# Editing a minibinder against a DHFR domain-containing protein

A tryptophan on a loop marks this site on a DHFR domain-containing protein from Eubacteriales. Methionine, valine and proline side chains join it in a nonpolar patch, bordered by charged residues.

Target sequence: MHKFEPLTAVVLVDNNMGIGSGSDILFHCRPFREQQMRILANYPVIMGRTAYESFPWEKVPAMWCSRILLLSSTAKPDGRAEIFRSVSELIDACPRRTMVFGGECTFKALLPYCSTIMACQADIELPADRRFPVALGKNKCWKVCERSKVLQGPHKLDVPCQFVTYARDIRVEPVRWPDGRANQLPTCG

The starting minibinder, 67 residues long: MKKMSEDDKEIEEEIEDKEELLKKLQKKLKELESEEDPDEEEIERIKNAIIDTMVDIFDYDALLKSR

The predicted pose of the binder on its target:
Amino acid sequence: MHKFEPLTAVVLVDNNMGIGSGSDILFHCRPFREQQMRILANYPVIMGRTAYESFPWEKVPAMWCSRILLLSSTAKPDGRAEIFRSVSELIDACPRRTMVFGGECTFKALLPYCSTIMACQADIELPADRRFPVALGKNKCWKVCERSKVLQGPHKLDVPCQFVTYARDIRVEPVRWPDGRANQLPTCG
Amino acid sequence: MKKMSEDDKEIEEEIEDKEELLKKLQKKLKELESEEDPDEEEIERIKNAIIDTMVDIFDYDALLKSR
């Protein structure tokens, strides 16, 4: 039995916190894609159903991924993911060093349990129907602790991006913990 | 339905080539990891090549869908 370790959210956002638009892929950020694939190989990853079903699993080598923890009330077993039907069930079972890939509903549900957000911020704004639930750079609950240089992938569709790591300011809003006592902590939005 | 362009065919061919490369790299990785005293530098190099190849496939697939 391991102790709970706060989660890390991993996200690609545009200039207006956009993270998705239906099934369309509107731009590419090769540095973020490389990060995603490296994380999948080395860390347990939580995904919501929308993110899970839209991911191109048929193009990922067998046995590449460490552990996929799927948060869904309705998903059926498929031999790839460990399925959890509630946040409580998932948090009670989470391994150490677990990452959160989203999407929107999953970020909303799990961000209270995160101490860190690893954001890739793409210098673009496109129509989006899903957004990251925190206005990064403006929200007082999350402080920048590291920035990369601006990166540009070699591909025509790549947009300039910057990795920015945010740490939760626990004096504003402490991390929520599995035993329910953390549920009394203030939220920010 | 719109007729597939020459650019679309080229993209699909690139995807097929990358998928074949990915299979070869994965086989190589499995061989390296099964050795009694694995060459950790070569394993890391192959893992990075696998990442590059997967991301190439994702980029091409997204380009095809954006058309």

The structures are computed, and every effect on binding is a judgment drawn from a model's rating of the interface, not a measurement.

## Step 1

What happens on changing the binder's lysine 47 to methionine and methionine 54 to arginine?

Predicted affinity decreases sharply. In the binder's second helix, Lys47 only grazes the target's Trp64, while Met54 nestles among target residues Met37, Val60, Pro61 and Trp64. The variant cannot be placed reliably. Pushing a charge into that nonpolar patch is the likely problem, though the edits are not tested separately.

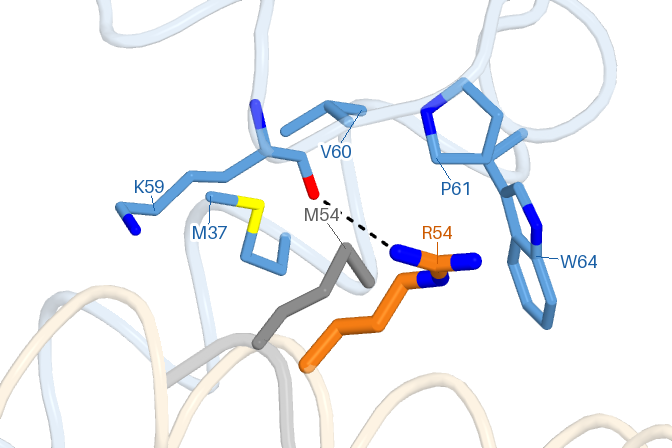
Methionine 54 to arginine, with the old side chain gray, the new one orange, and target residues including Met37 and Trp64 blue. The close-ups each come from a single predicted structure, whose polar contacts are dashed; the text counts only contacts that most of the models share.

## Step 2

How does the binder fare with valine 55 to alanine?

Its predicted affinity is lower. Val55, on the second helix, rests against the target's Arg30, Arg33 and Glu34. Alanine no longer reaches Arg33, which suggests it is too small to fill the space between these long side chains.

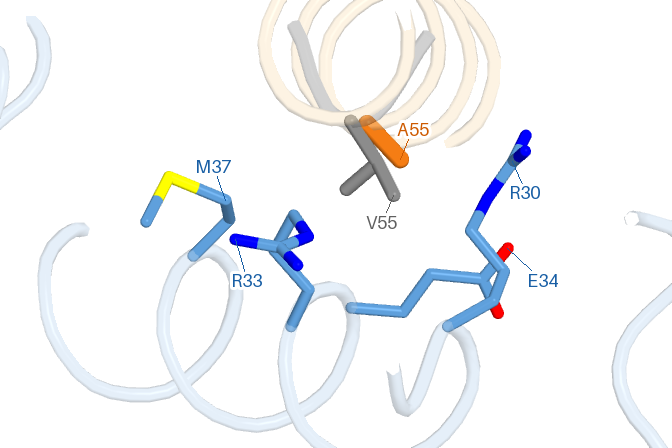
Valine 55 to alanine, beside target Arg30, Arg33 and Glu34.

## Step 3

What does aspartate 52 to histidine do in the same helix?

Predicted affinity increases, and this becomes the working design. Aspartate holds a negative charge near the target's negative Glu34. Histidine keeps the backbone hydrogen bond to target Arg30 and lies against Glu34, probably replacing repulsion with useful contact.

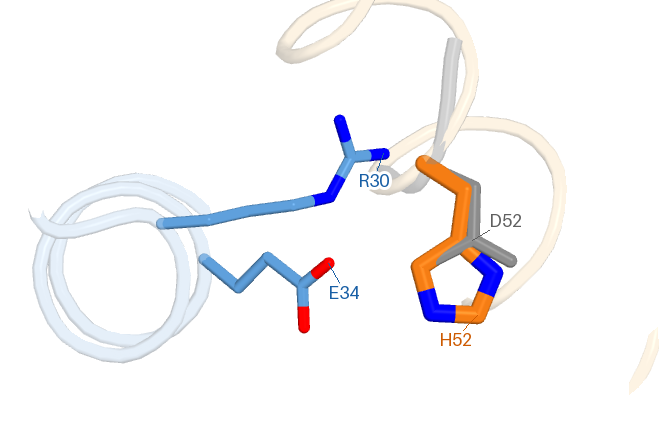
Aspartate 52 to histidine, with target Arg30 and Glu34.

## Step 4

What follows from isoleucine 57 to aspartate together with aspartate 61 to leucine?

Predicted affinity is far lower. Before the edits, binder Ile57 leans on target Lys59, and binder Asp61 sits near the like-charged target Glu58. Afterwards, no dependable bound arrangement emerges. Losing the isoleucine's packing may outweigh any relief from repulsion, but either edit could be responsible.

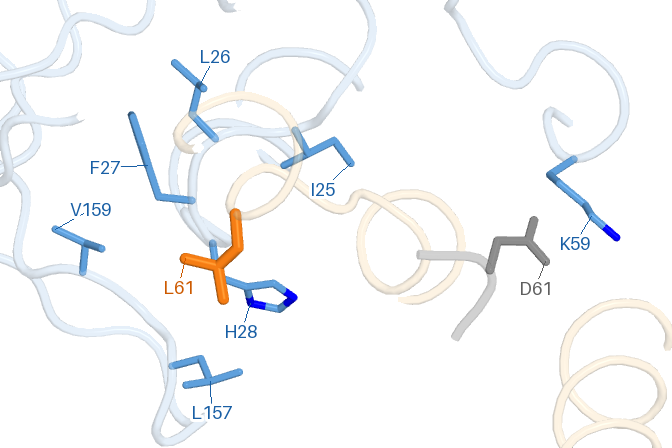
Aspartate 61 to leucine, overlaid on the earlier design's pose, with target residues including Phe27, His28 and Lys59.

## Step 5

And if the edits are valine 55 to glutamate and aspartate 56 to glutamine?

Predicted affinity decreases greatly, and the binder's position becomes uncertain. Glutamate would bring a negative charge to where Val55 meets target Glu34, while glutamine cannot keep Asp56's salt bridge to target Arg30. Both plausibly hurt.

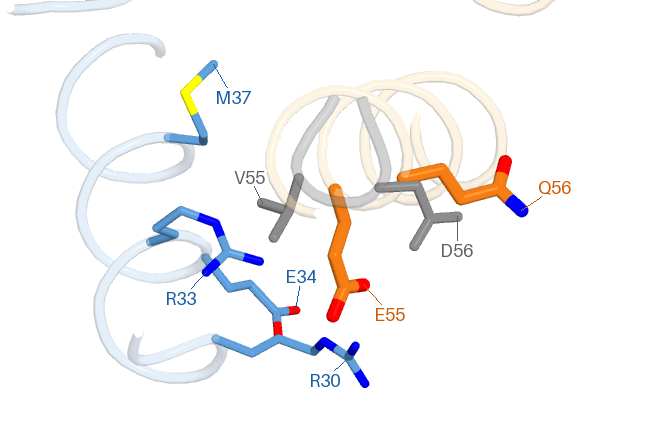
Valine 55 to glutamate and aspartate 56 to glutamine, near target Arg30, Arg33 and Glu34.

## Step 6

What comes of pairing asparagine 48 to glutamate with aspartate 61 to glutamate?

Predicted affinity is about unchanged, so neither edit is kept here. Binder position 48 trades a hydrogen bond to target Arg38 for a salt bridge. Position 61, formerly near target Glu58, now packs and pairs charges with target Lys59. Binder Lys47 also settles against target Trp64, but binder His52 loses its packing with target Glu34. The contacts do not clearly explain why the new bridges bring no net gain.

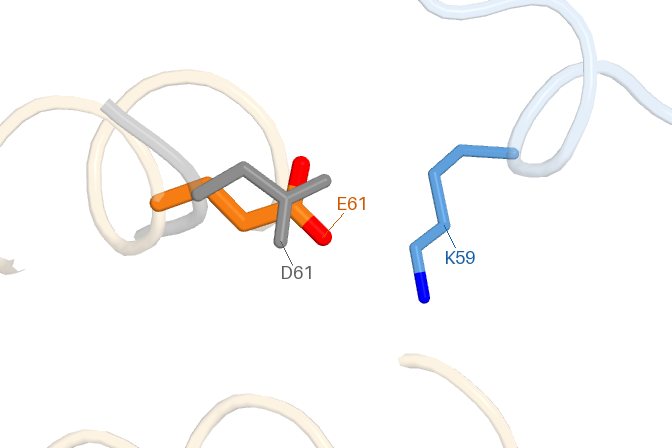
Aspartate 61 to glutamate, with target Lys59.

## Step 7

How does valine 55 to isoleucine compare with the working design?

Predicted affinity is much lower. Isoleucine touches the same target residues, Arg30, Arg33 and Glu34, and binder Asp61 is no longer close to target Glu58, so the contacts offer no obvious cause. Since alanine also lowers predicted affinity, the space may be closely fitted to valine.

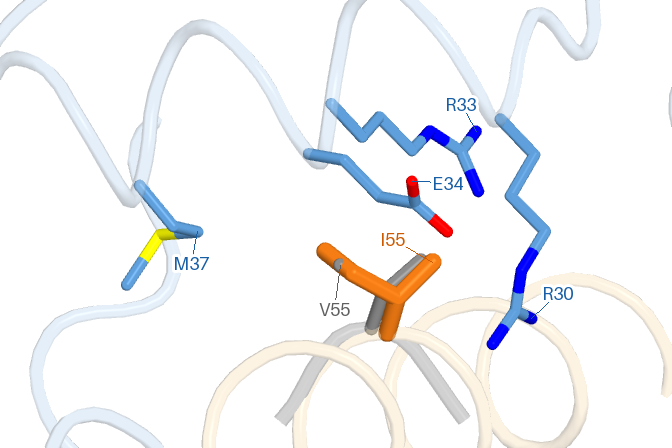
Valine 55 to isoleucine, among target Arg30, Arg33, Glu34 and Met37.

## Step 8

What is the effect of asparagine 48 to glutamate alongside isoleucine 50 to methionine?

Predicted affinity is higher, and both edits join His52 in the working design. Glu48 again replaces a hydrogen bond with a salt bridge to target Arg38. Met50 lies against target Trp64 as isoleucine does, perhaps adapting more easily to the ring. Binder Lys47 gains packing with that tryptophan, and binder Phe58 with target Val60. Neither edit is tested alone, so the credit belongs to the pair.

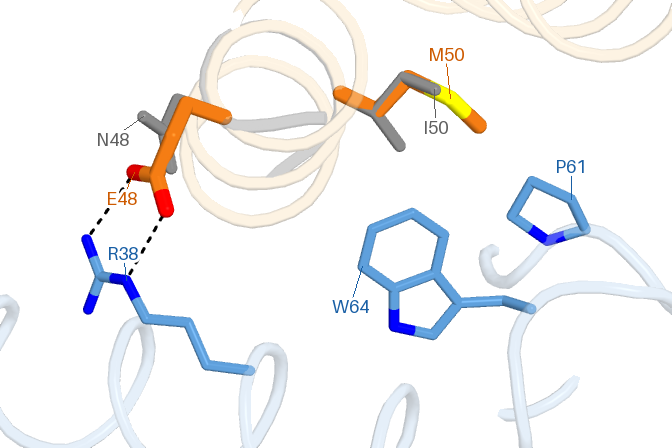
Isoleucine 50 to methionine and asparagine 48 to glutamate, with target Arg38, Pro61 and Trp64.

## Step 9

Where do isoleucine 51 to threonine and valine 55 to alanine lead?

They lead to lower predicted affinity. Binder Ile51 spans the target's Glu34, Met37, Arg38 and Trp64, whereas the smaller, polar threonine lets go of Met37 and Trp64. Alanine again misses target Arg33, and binder Asp59 ends up near the like-charged target Asp158. Thinner nonpolar packing is a likely cause.

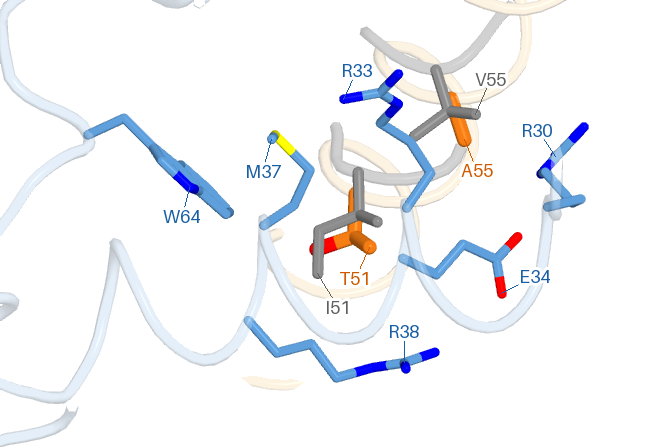
Isoleucine 51 to threonine and valine 55 to alanine, with target residues including Arg33, Met37 and Trp64.

## Step 10

What about isoleucine 57 to tyrosine?

A large decrease in predicted affinity results. Tyrosine still contacts target Lys59, but binder Glu19 loses its salt bridge to that lysine, and binder Met54 parts from target Pro61. The bulky ring seems to disturb the neighboring interface.

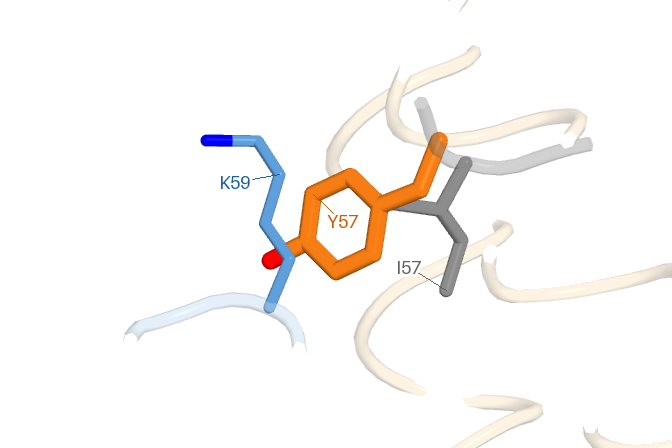
Isoleucine 57 to tyrosine, beside target Lys59.

## Step 11

How does the design respond to isoleucine 51 to valine plus phenylalanine 58 to isoleucine?

Predicted affinity stays roughly level, and the working design stands. Val51 gives up target Arg38 but holds Glu34, Met37 and Trp64. Ile58 keeps target Pro56 and Lys59 while losing Met37 and Val60. New contacts elsewhere, including a salt bridge from binder Asp59 to target Arg33, may compensate.

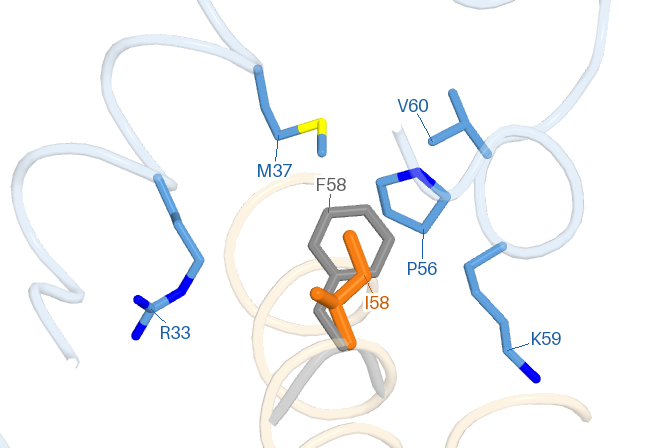
Phenylalanine 58 to isoleucine, with target Met37, Pro56, Lys59 and Val60.

## Step 12

In the binder's first helix, what does glutamate 19 to arginine bring?

Predicted affinity decreases. Glutamate forms a salt bridge with target Lys59, while arginine finds no lasting partner on the target. Reversing the charge presumably removes a useful attraction.

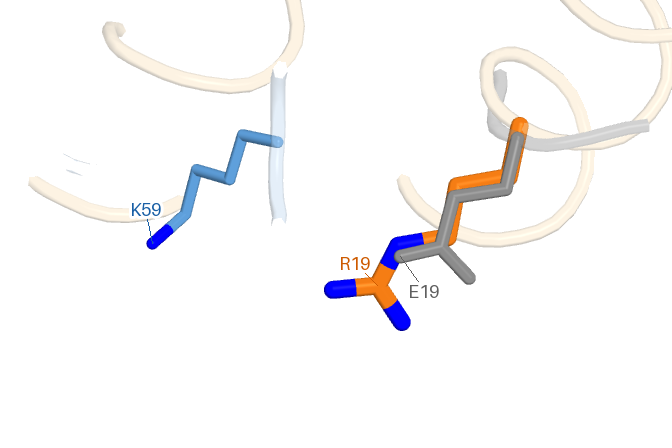
Glutamate 19 to arginine, with target Lys59.

## Step 13

What if glutamate 19 to tyrosine accompanies isoleucine 51 to alanine?

Predicted affinity decreases steeply. Tyr19 merely brushes target Glu58 and Lys59, without the salt bridge. Ala51 retains target Trp64 but loses Glu34, Met37 and Arg38. Binder Asp61 now bridges to Lys59 and binder Leu29 meets target Met63, apparently too little to offset the combined losses.

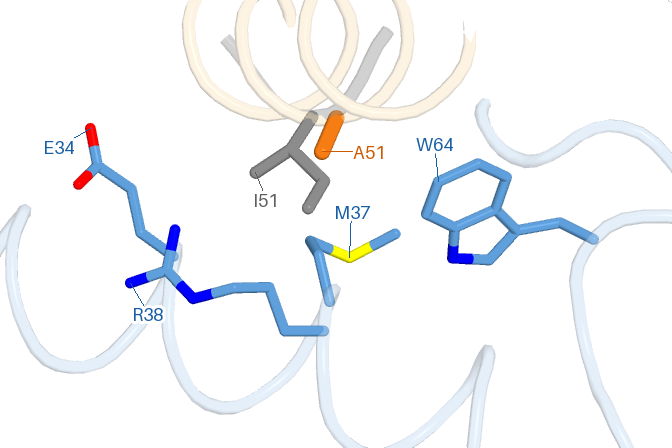
Isoleucine 51 to alanine, with target Glu34, Met37, Arg38 and Trp64.

## Step 14

How does methionine 54 to leucine turn out?

It leaves predicted affinity far lower. Methionine reaches the target's Met37, Val60, Pro61 and Trp64, but leucine keeps only Pro61 and Trp64. Both side chains are nonpolar, so this hollow probably needs the reach and flexibility of an unbranched one.

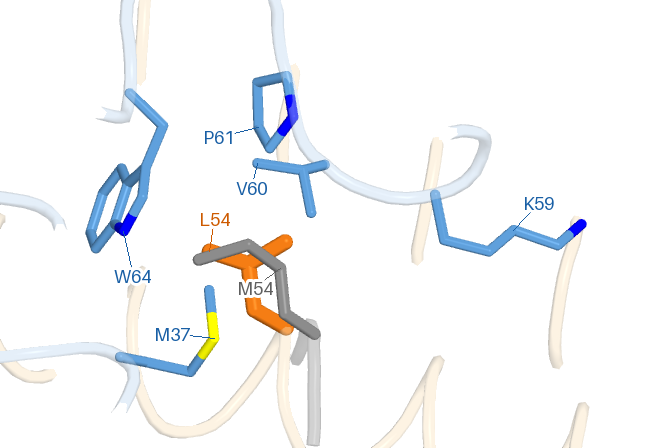
Methionine 54 to leucine, among target Met37, Val60, Pro61 and Trp64.

## Step 15

What results from glutamate 48 to glutamine with phenylalanine 58 to tyrosine?

Predicted affinity is lower. Neutral Gln48 loses the salt bridge and only skims target Arg38. Tyr58 keeps target Pro56 and gains Arg33, but leaves Met37, Lys59 and Val60, perhaps because its hydroxyl suits a more polar setting. Either loss could matter, despite a new salt bridge between binder Asp59 and target Arg33.

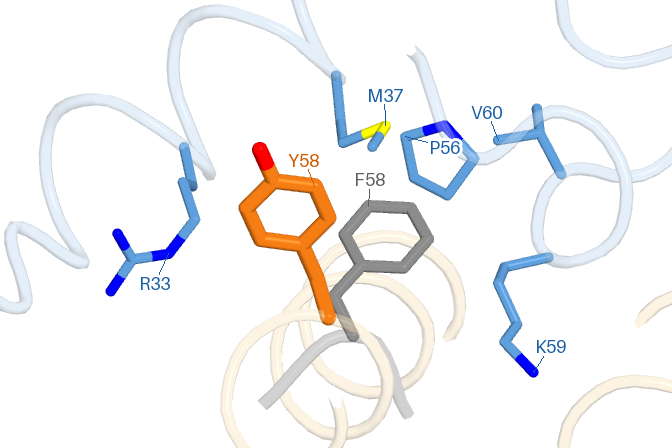
Phenylalanine 58 to tyrosine, with target residues including Arg33, Met37 and Pro56.

## Step 16

What do isoleucine 51 to tyrosine and phenylalanine 58 to leucine do together?

Predicted affinity decreases greatly. Both positions keep their partners, with Tyr51 adding hydrogen bonds to target Arg38 and the Glu34 backbone, and Leu58 adding target Arg33. Further contacts appear elsewhere, but binder Lys47 and Met50 come off target Trp64, and binder His52 loses its backbone hydrogen bond to target Arg30. The larger tyrosine may shift the helix, though its role is not isolated.

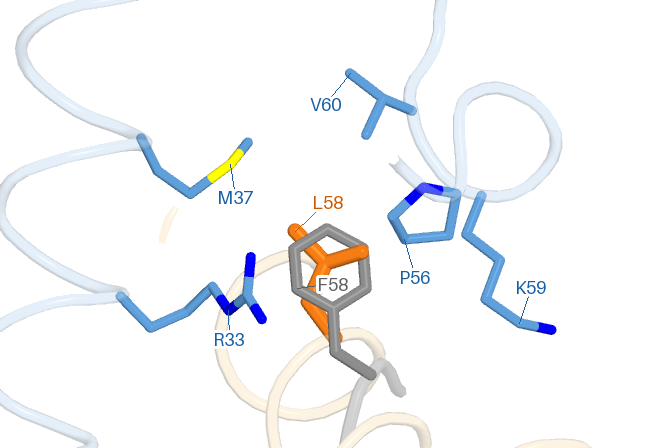
Phenylalanine 58 to leucine, with target Arg33, Met37, Pro56, Lys59 and Val60.

## The resulting design

The best design comes from step 8 and carries asparagine 48 to glutamate, isoleucine 50 to methionine and aspartate 52 to histidine. Its predicted affinity is far higher than the starting design's, and its interface is modelled with confidence.

Final sequence: MKKMSEDDKEIEEEIEDKEELLKKLQKKLKELESEEDPDEEEIERIKEAMIHTMVDIFDYDALLKSR

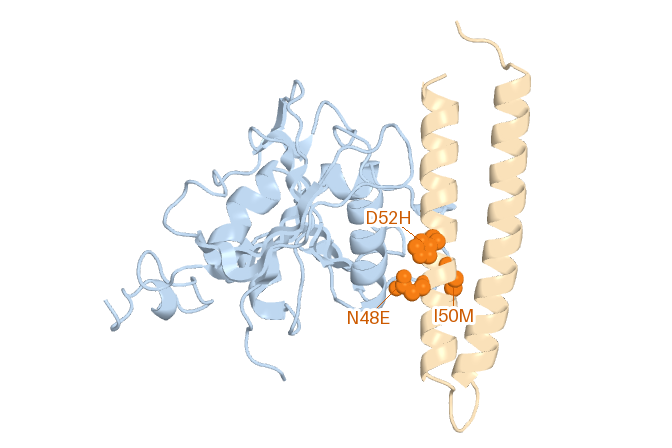
The final complex, with the target pale blue, the binder pale orange, and side chains that differ from the start as orange spheres.

## What does this target want from a binder?

The predictions favor a helix with a closely fitted nonpolar face. Binder Met54 and Ile51 cover target Met37 and Trp64, with Met50 flanking the tryptophan. Binder Val55 fits against the target's helix, while Ile57 and Phe58 lie along target Lys59. Valine at 51 with isoleucine at 58 is tolerated.

Around that face, they favor complementary charges: binder Glu19 opposite target Lys59, binder Glu48 opposite target Arg38, and binder Asp56 and Asp59 opposite target Arg30. Beside target Glu34, histidine suits position 52 better than aspartate.

They disfavor reversing the binder's charge at 19, leucine at 54, a smaller or larger side chain at 55, and tyrosine at 57. Paired edits also caution against charges at 54, 55 or 57, and against alanine, threonine or tyrosine at 51.